Shaping a Minibinder Against a DUF4911 Protein

The surface that the binder covered was mostly helical, with aromatic and other nonpolar side chains bordered by charged and polar ones. It belonged to a DUF4911 domain-containing protein from Saganbacteria, and the sequence used may represent one domain of that protein. The binder, a 92-residue minibinder, lay against it with its second and third helices.

Target sequence: MKNSIDYYIKVPAKDIHFWCPFFEAFEGMLVLRTPNPPEGEIGILHISVSPDFKEQFEGEVKKHGLEFTNI

Starting binder sequence: AEEILREALEAFRKLEEEVESIDDDADADEIEKLLDRIEDLAMNLHERFSNYLERNGGELTPEDRTLYKVVTKLERKLIRMAYRKLLRRKRR

The two are predicted to dock like this:
């Protein structure tokens, strides 16, 4: 995917098993990278998003109350 | 956990029929509302399932584990199908 936008999303580590399949449903419009190892109870999802899907992706993150973060 | 998962499976299968029946001419609003219903069901399943695991020490039988995979695979399929239809409308 060229010109993708990288996002890092903080989720409770216990919820990673839900969020990974959830975002994988958008395959073709984003790519879920291997998450960094969690440090305690917080996991980080690394997601590269097509610019064409940017606004929709950000809307999904906000709709579900997820938090953007910088590594 | 079997009851929670089978209820979700039935609900997703009904939504699958709706997604598959969407006309190629369907309005973007119609598709977006259907996607919202699918996502709401997914979040409800997550909440109920997480509560079950918390109350039961995080243990699943092999049968429940298999059923969970079936349900989540269908969930992912429906979200993907609905979003692809929605994006086709938005790109116009």
């Amino acid at each position: 995917m060229k010109n993708s936008i990288d996002y890092y999303i903080k989720v409770p580590a216990k919820d990673i098993h839900f969020w990974c399949p959830f975002f994988e449903a958008f395959e073709g419009m984003l790519v879920l990278r291997t998450p960094n190892p969690p440090e305690g109870e917080i996991g980080i999802l690394h997601i590269s998003v097509s610019p064409d899907f940017k606004e929709q992706f950000e809307g999904e993150v906000k709709k579900h109350g997820l938090e953007f973060t910088n590594i | 956990a079997e009851e929670i998962l089978r209820e979700a499976l039935e609900a997703f299968r009904k939504l699958e029929e709706e997604v598959e029946s969407i006309d190629d001419d369907a309005d973007a609003d119609e598709i977006e509302k259907l996607l919202d219903r699918i996502e709401d069901l997914a979040m409800n399943l997550h909440e109920r399932f997480s509560n079950y695991l918390e109350r039961n020490g995080g243990e699943l039988t092999p049968e429940d584990r298999t059923l969970y995979k079936v349900v989540t695979k269908l969930e992912r399929k429906l979200i993907r199908m609905a979003y692809r239809k929605l994006l086709r409308r938005k790109r116009r």

All structures and binding outcomes described here were computed, and none was measured. Each mutant was compared with the baseline, meaning the best design up to that point.

The first change was Y83->M, in the binder's third helix, where the tyrosine had rested against the target's F26 and F53. On this prediction, the change would make binding stronger. The methionine kept both aromatic partners and also reached the target's M29, Q56 and E60. A flexible, nonpolar chain probably followed this surface more closely than a rigid ring could. The mutant became the baseline.

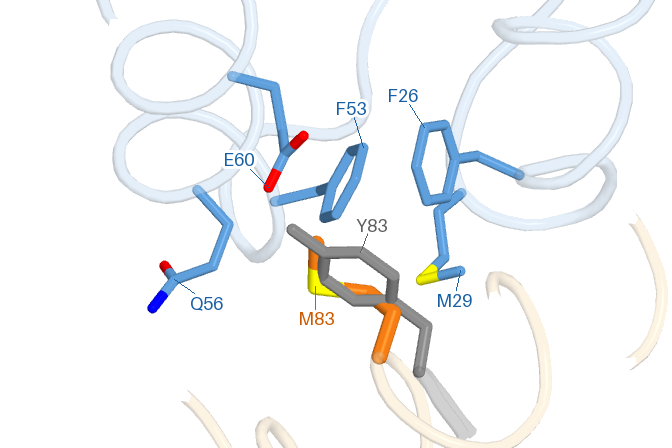
Y83->M beside target residues F26, M29, F53, Q56 and E60, with the old side chain gray, the new one orange and the target's residues blue. Here and below, any dashes link polar atoms that lie close in one sampled model; only those that persist from model to model count as bonds in the text.

In the second helix, H46->Y replaced a histidine that hydrogen-bonded to the target's D15 and lay against its F18. Carrying this change, the binder was predicted to attach less firmly. The tyrosine sat against the target's K14 and H17 instead, and the binder's M83 lost touch with Q56. Giving up both of the histidine's partners in this pose may have been the cost. H46 was retained.

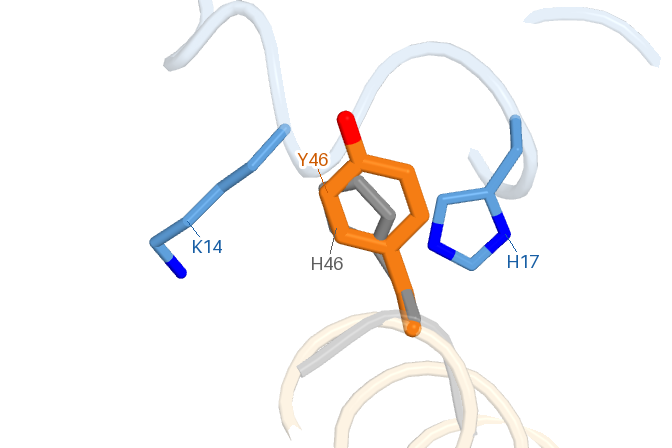
H46->Y near target residues K14 and H17, with the old binder laid onto the new pose.

E39->K reversed a charge in the same helix. The glutamate had touched the target's F22, hydrogen-bonded to H64 and formed a salt bridge with K63, although it also lay near the like-charged E60. For predicted binding to the target, the change was neutral. The pose shifted, and the lysine settled against the target's F18 and W19. The binder's E32 took over from D36 in pairing with K63, while its L35 gained F22 and its M43 gained D15. Its H46 lost both D15 and F18. These gains and losses apparently balanced, and the baseline stood.

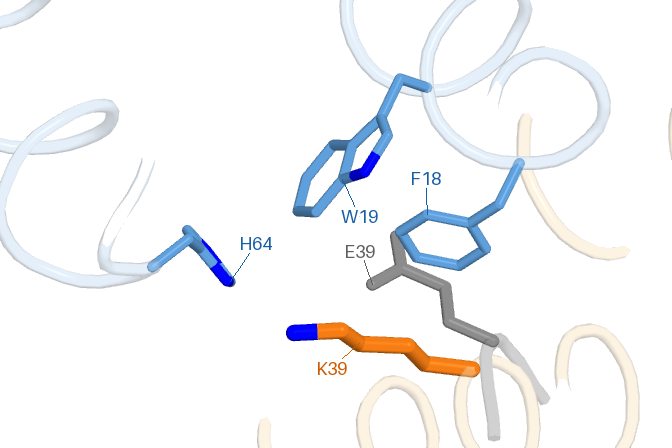
E39->K with target residues F18, W19 and H64, the old binder being laid onto the new pose.

E39->T put a short, branched residue in place of that same glutamate, with its links to the target's F22, K63 and H64. The model indicated that this would weaken binding. The threonine touched only H64, and the binder's M83 lost M29 and F53, despite new links from its E32 to K63 and from its H46 to H17. Since lysine had been tolerated, reach probably mattered more here than charge: both long side chains could lie against the target's phenylalanines, and threonine did not. E39 stayed.

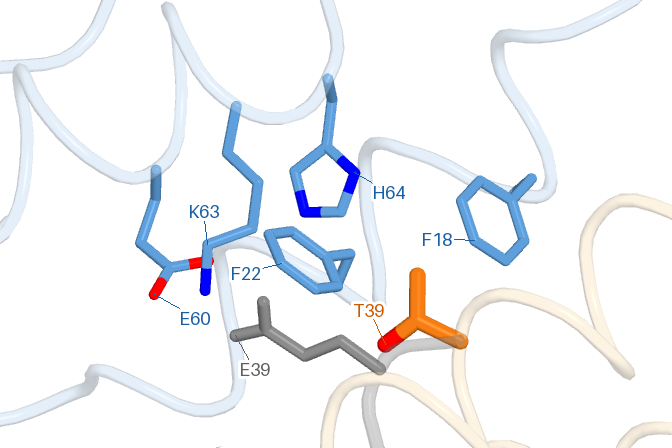
E39->T among target residues F18, F22, E60, K63 and H64.

Back in the third helix, L87->K replaced a leucine nestled against the target's M29, F53 and Q56. With lysine there, the binder was expected to hold the target less firmly. Only the M29 contact survived. The binder's R80 also lost its hydrogen bond to the backbone of A25, and its M83 drew away from E60. A charged tip was probably ill suited to this largely nonpolar patch, and the change was dropped.

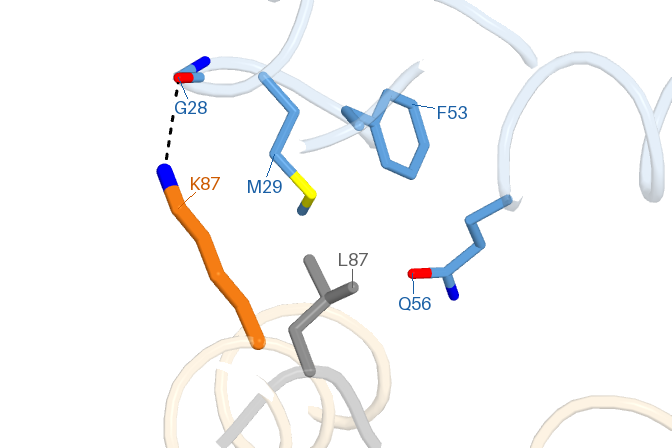
L87->K near target residues G28, M29, F53 and Q56.

L87->M exchanged the same leucine, on the target's M29, F53 and Q56, for an unbranched nonpolar residue. The change was predicted to be highly beneficial. The methionine had the same partners as the leucine, so the contacts alone did not explain so large a gain. It may have fitted them more snugly, offering the flexibility of lysine without the charge. This mutant became the baseline, now carrying M83 and M87.

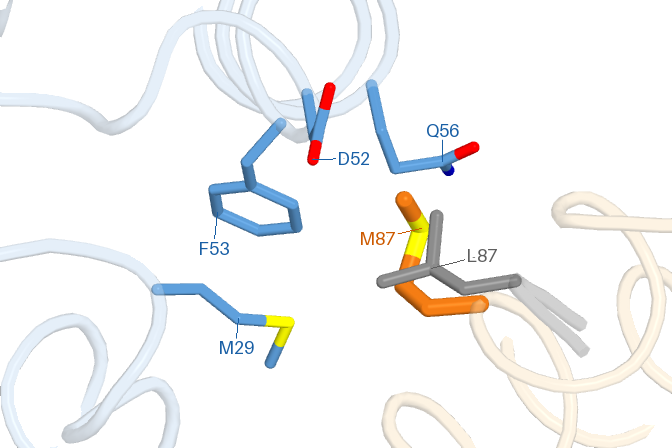
L87->M beside target residues M29, D52, F53 and Q56.

I79->L altered a third-helix residue that sat on the target's F22, A25 and F26. On this prediction, binding would be stronger. Again the partners were unchanged, leaving the reason uncertain. Leucine branches farther from the backbone than isoleucine and generally suits helices better, so either improved fit or a steadier helix could have contributed. L79 joined the baseline.

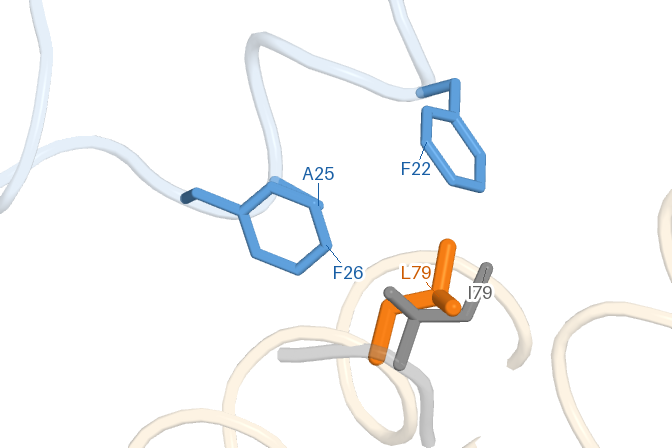
I79->L against target residues F22, A25 and F26.

D64->A removed a negative charge from a third-helix position that had no lasting contact with the target. Carrying it, the binder was expected to attach with about equal firmness. The alanine made no lasting contact either, which probably explained the lack of effect. The change was not kept.

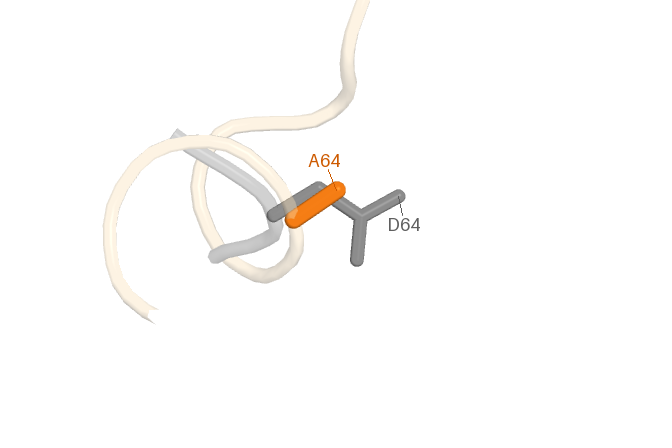
D64->A, with no target residue near enough to be drawn.

L35->E introduced a charge in the second helix, where the leucine had only grazed the target's E60. For computed binding, the change was neutral. The new glutamate lay near the like charge of E60, but the binder's D40 gained a salt bridge with the target's K63. Attraction may have offset repulsion, and the baseline kept L35.

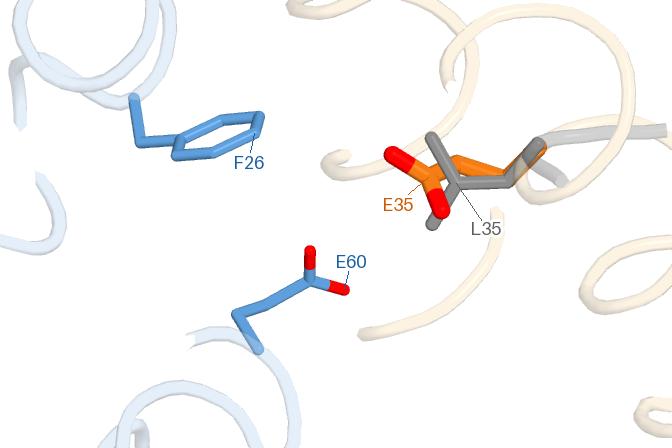
L35->E near target residues F26 and E60.

E32->D shortened an acidic side chain in the second helix that just brushed the target's Q56. The prediction was that binding would be essentially no different. The aspartate kept both the charge and the faint contact, so little seemed to have altered at the interface. E32 remained.

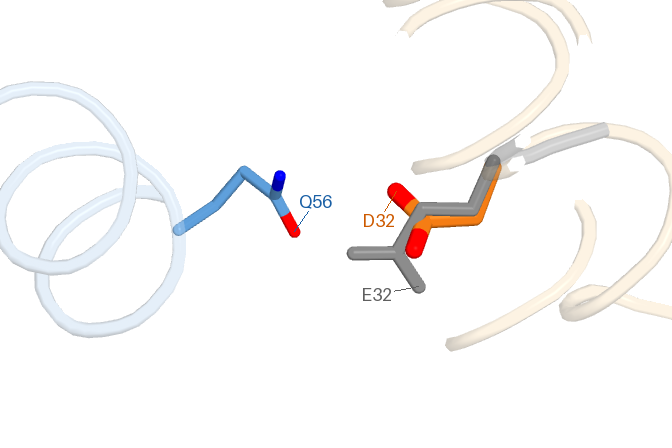
E32->D near target residue Q56.

H46->Y was then made again, on a baseline that had since acquired M87 and L79. The histidine still hydrogen-bonded to the target's D15 and touched F18. This time the binder was predicted to attach about as firmly as the baseline. The tyrosine preserved both interactions, lay against D15 and added a hydrogen bond to the backbone of K14, while the binder's R76 gained contact with A25. Together, the two tyrosine mutants suggested that holding D15 and F18 mattered more than which ring did so. The histidine was kept.

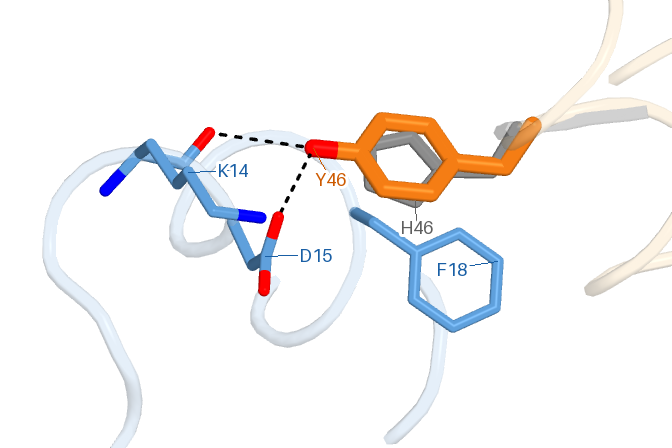
H46->Y with target residues K14, D15 and F18.

L86->Y placed a larger side chain at a third-helix position that had scarcely reached the target's Q56. The change was computed to be detrimental to binding. Yet the tyrosine made fuller contact with Q56, the binder's R76 met A25, and its R80 formed a salt bridge with E27. These additions did not account for the loss, and showed that more contacts need not mean a better design. L86 was retained.

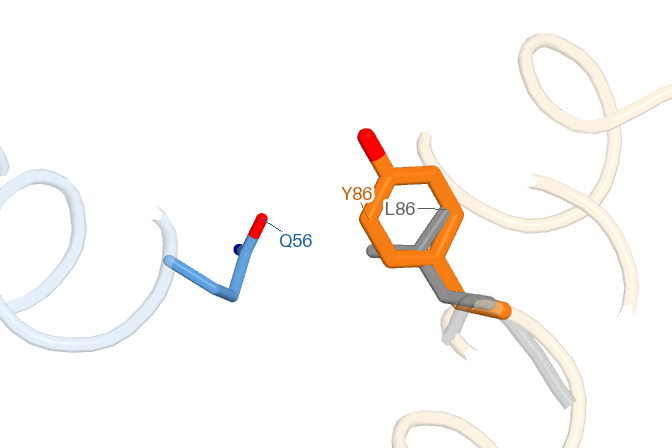
L86->Y beside target residue Q56.

R84->L replaced a third-helix arginine that hydrogen-bonded to the backbone of the target's E27, in a loop. On this prediction, the change would leave binding much as it was. The leucine gave up the hydrogen bond and leaned on M29 in the same loop, apparently trading a polar contact for a nonpolar one of similar worth. The baseline was unchanged.

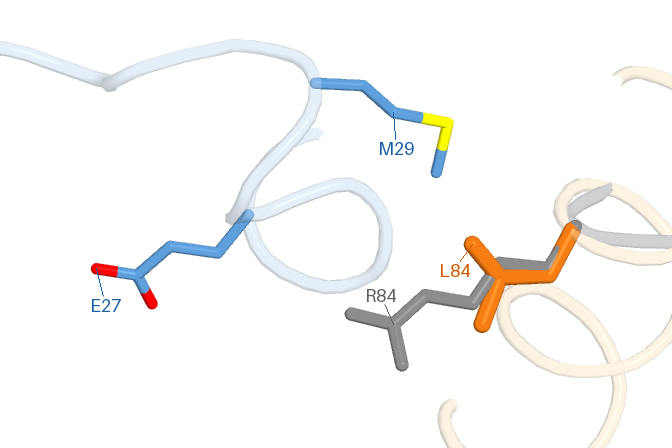
R84->L near target residues E27 and M29.

A42->P altered a small residue within the second helix that lay against the target's F18. Carrying proline, the binder was predicted to attach far less firmly. The F18 contact persisted, and the binder's H46 and R76 even gained contacts with H17 and A25, respectively. The likelier cause lay in the backbone, since proline lacks the amide hydrogen needed for helical hydrogen bonding and could have strained the helix bearing E39, M43 and H46. The change was discarded.

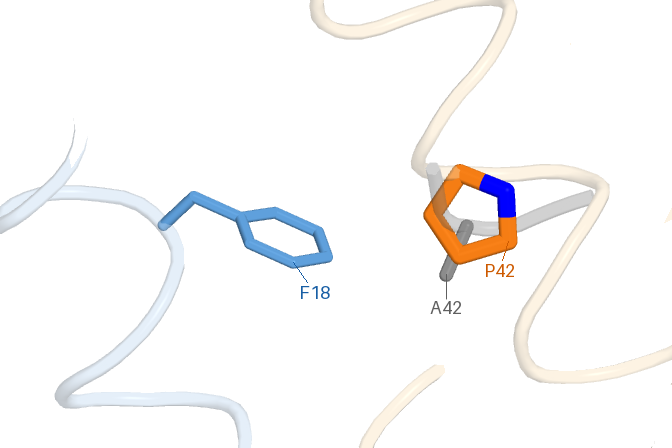
A42->P against target residue F18.

R80->S shortened a third-helix residue that touched the target's A25 and hydrogen-bonded to its backbone. For modelled binding, this was neutral. Serine maintained both interactions, and the binder's R76 came to rest on E24 and A25. The length and charge of the arginine therefore seemed dispensable, but with no gain from the change, R80 stayed.

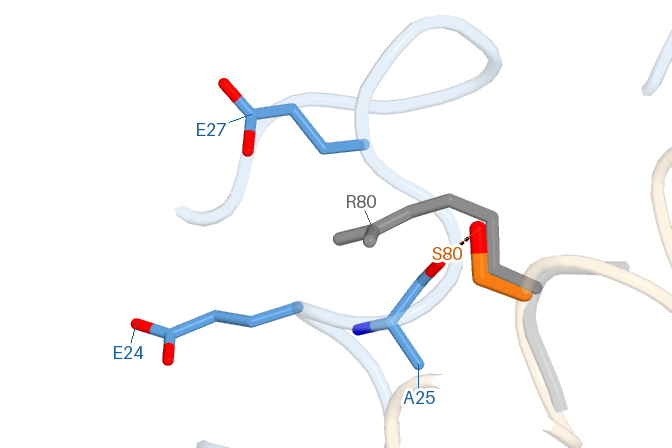
R80->S near target residues E24, A25 and E27.

D36->M removed a second-helix aspartate that formed a salt bridge with the target's K63. Binding was predicted to be about the same. The methionine found no stable partner, the binder's M43 lost W19, and its R80 lost the hydrogen bond to A25. The contacts did not show why these losses cost so little, although exposed salt bridges often contribute only modestly. D36 was retained.

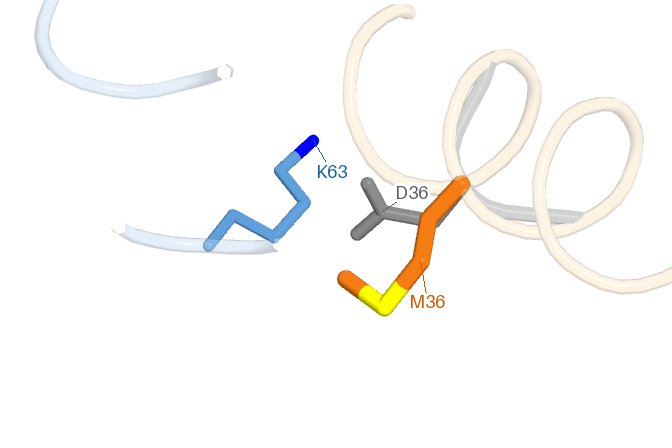
D36->M near target residue K63.

The best design overall carried Y83->M, L87->M and I79->L. It was predicted to bind far better than the starting design, and its interface was modelled with confidence.

Final binder sequence: AEEILREALEAFRKLEEEVESIDDDADADEIEKLLDRIEDLAMNLHERFSNYLERNGGELTPEDRTLYKVVTKLERKLLRMAMRKLMRRKRR

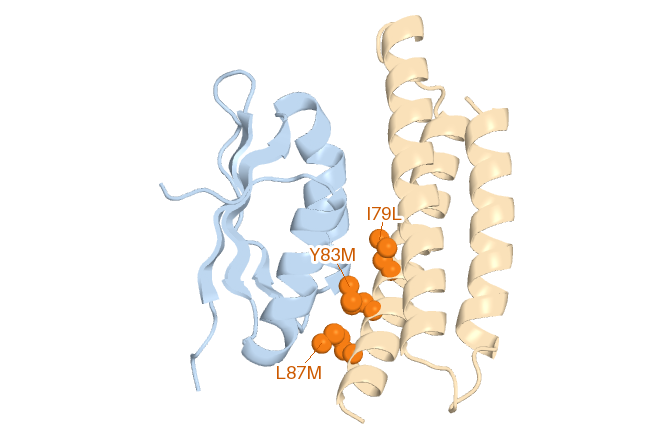
The final complex, with the target pale blue, the binder pale orange and the side chains that differ from the start shown as orange spheres.

The predictions favored, above all, well-fitted nonpolar side chains along one face of the binder's third helix. Leucine at 79 covered the target's F22, A25 and F26. Methionine at 83 spanned F26, M29, F53, Q56 and E60, and methionine at 87, the source of the largest gain, lay on F53 and Q56 in the final model.

On the second helix, the predictions favored keeping alanine at 42, a long side chain at 39 and a residue at 46 able to hold the target's D15 and F18. The binder's M43, which was never varied, covered F18, W19 and H64. Binder positions 32, 35, 36, 80 and 84 tolerated the changes made there without benefiting. The features to avoid, on these predictions, were proline at 42, threonine at 39, a charged side chain such as lysine at 87, and tyrosine at 83 or 86.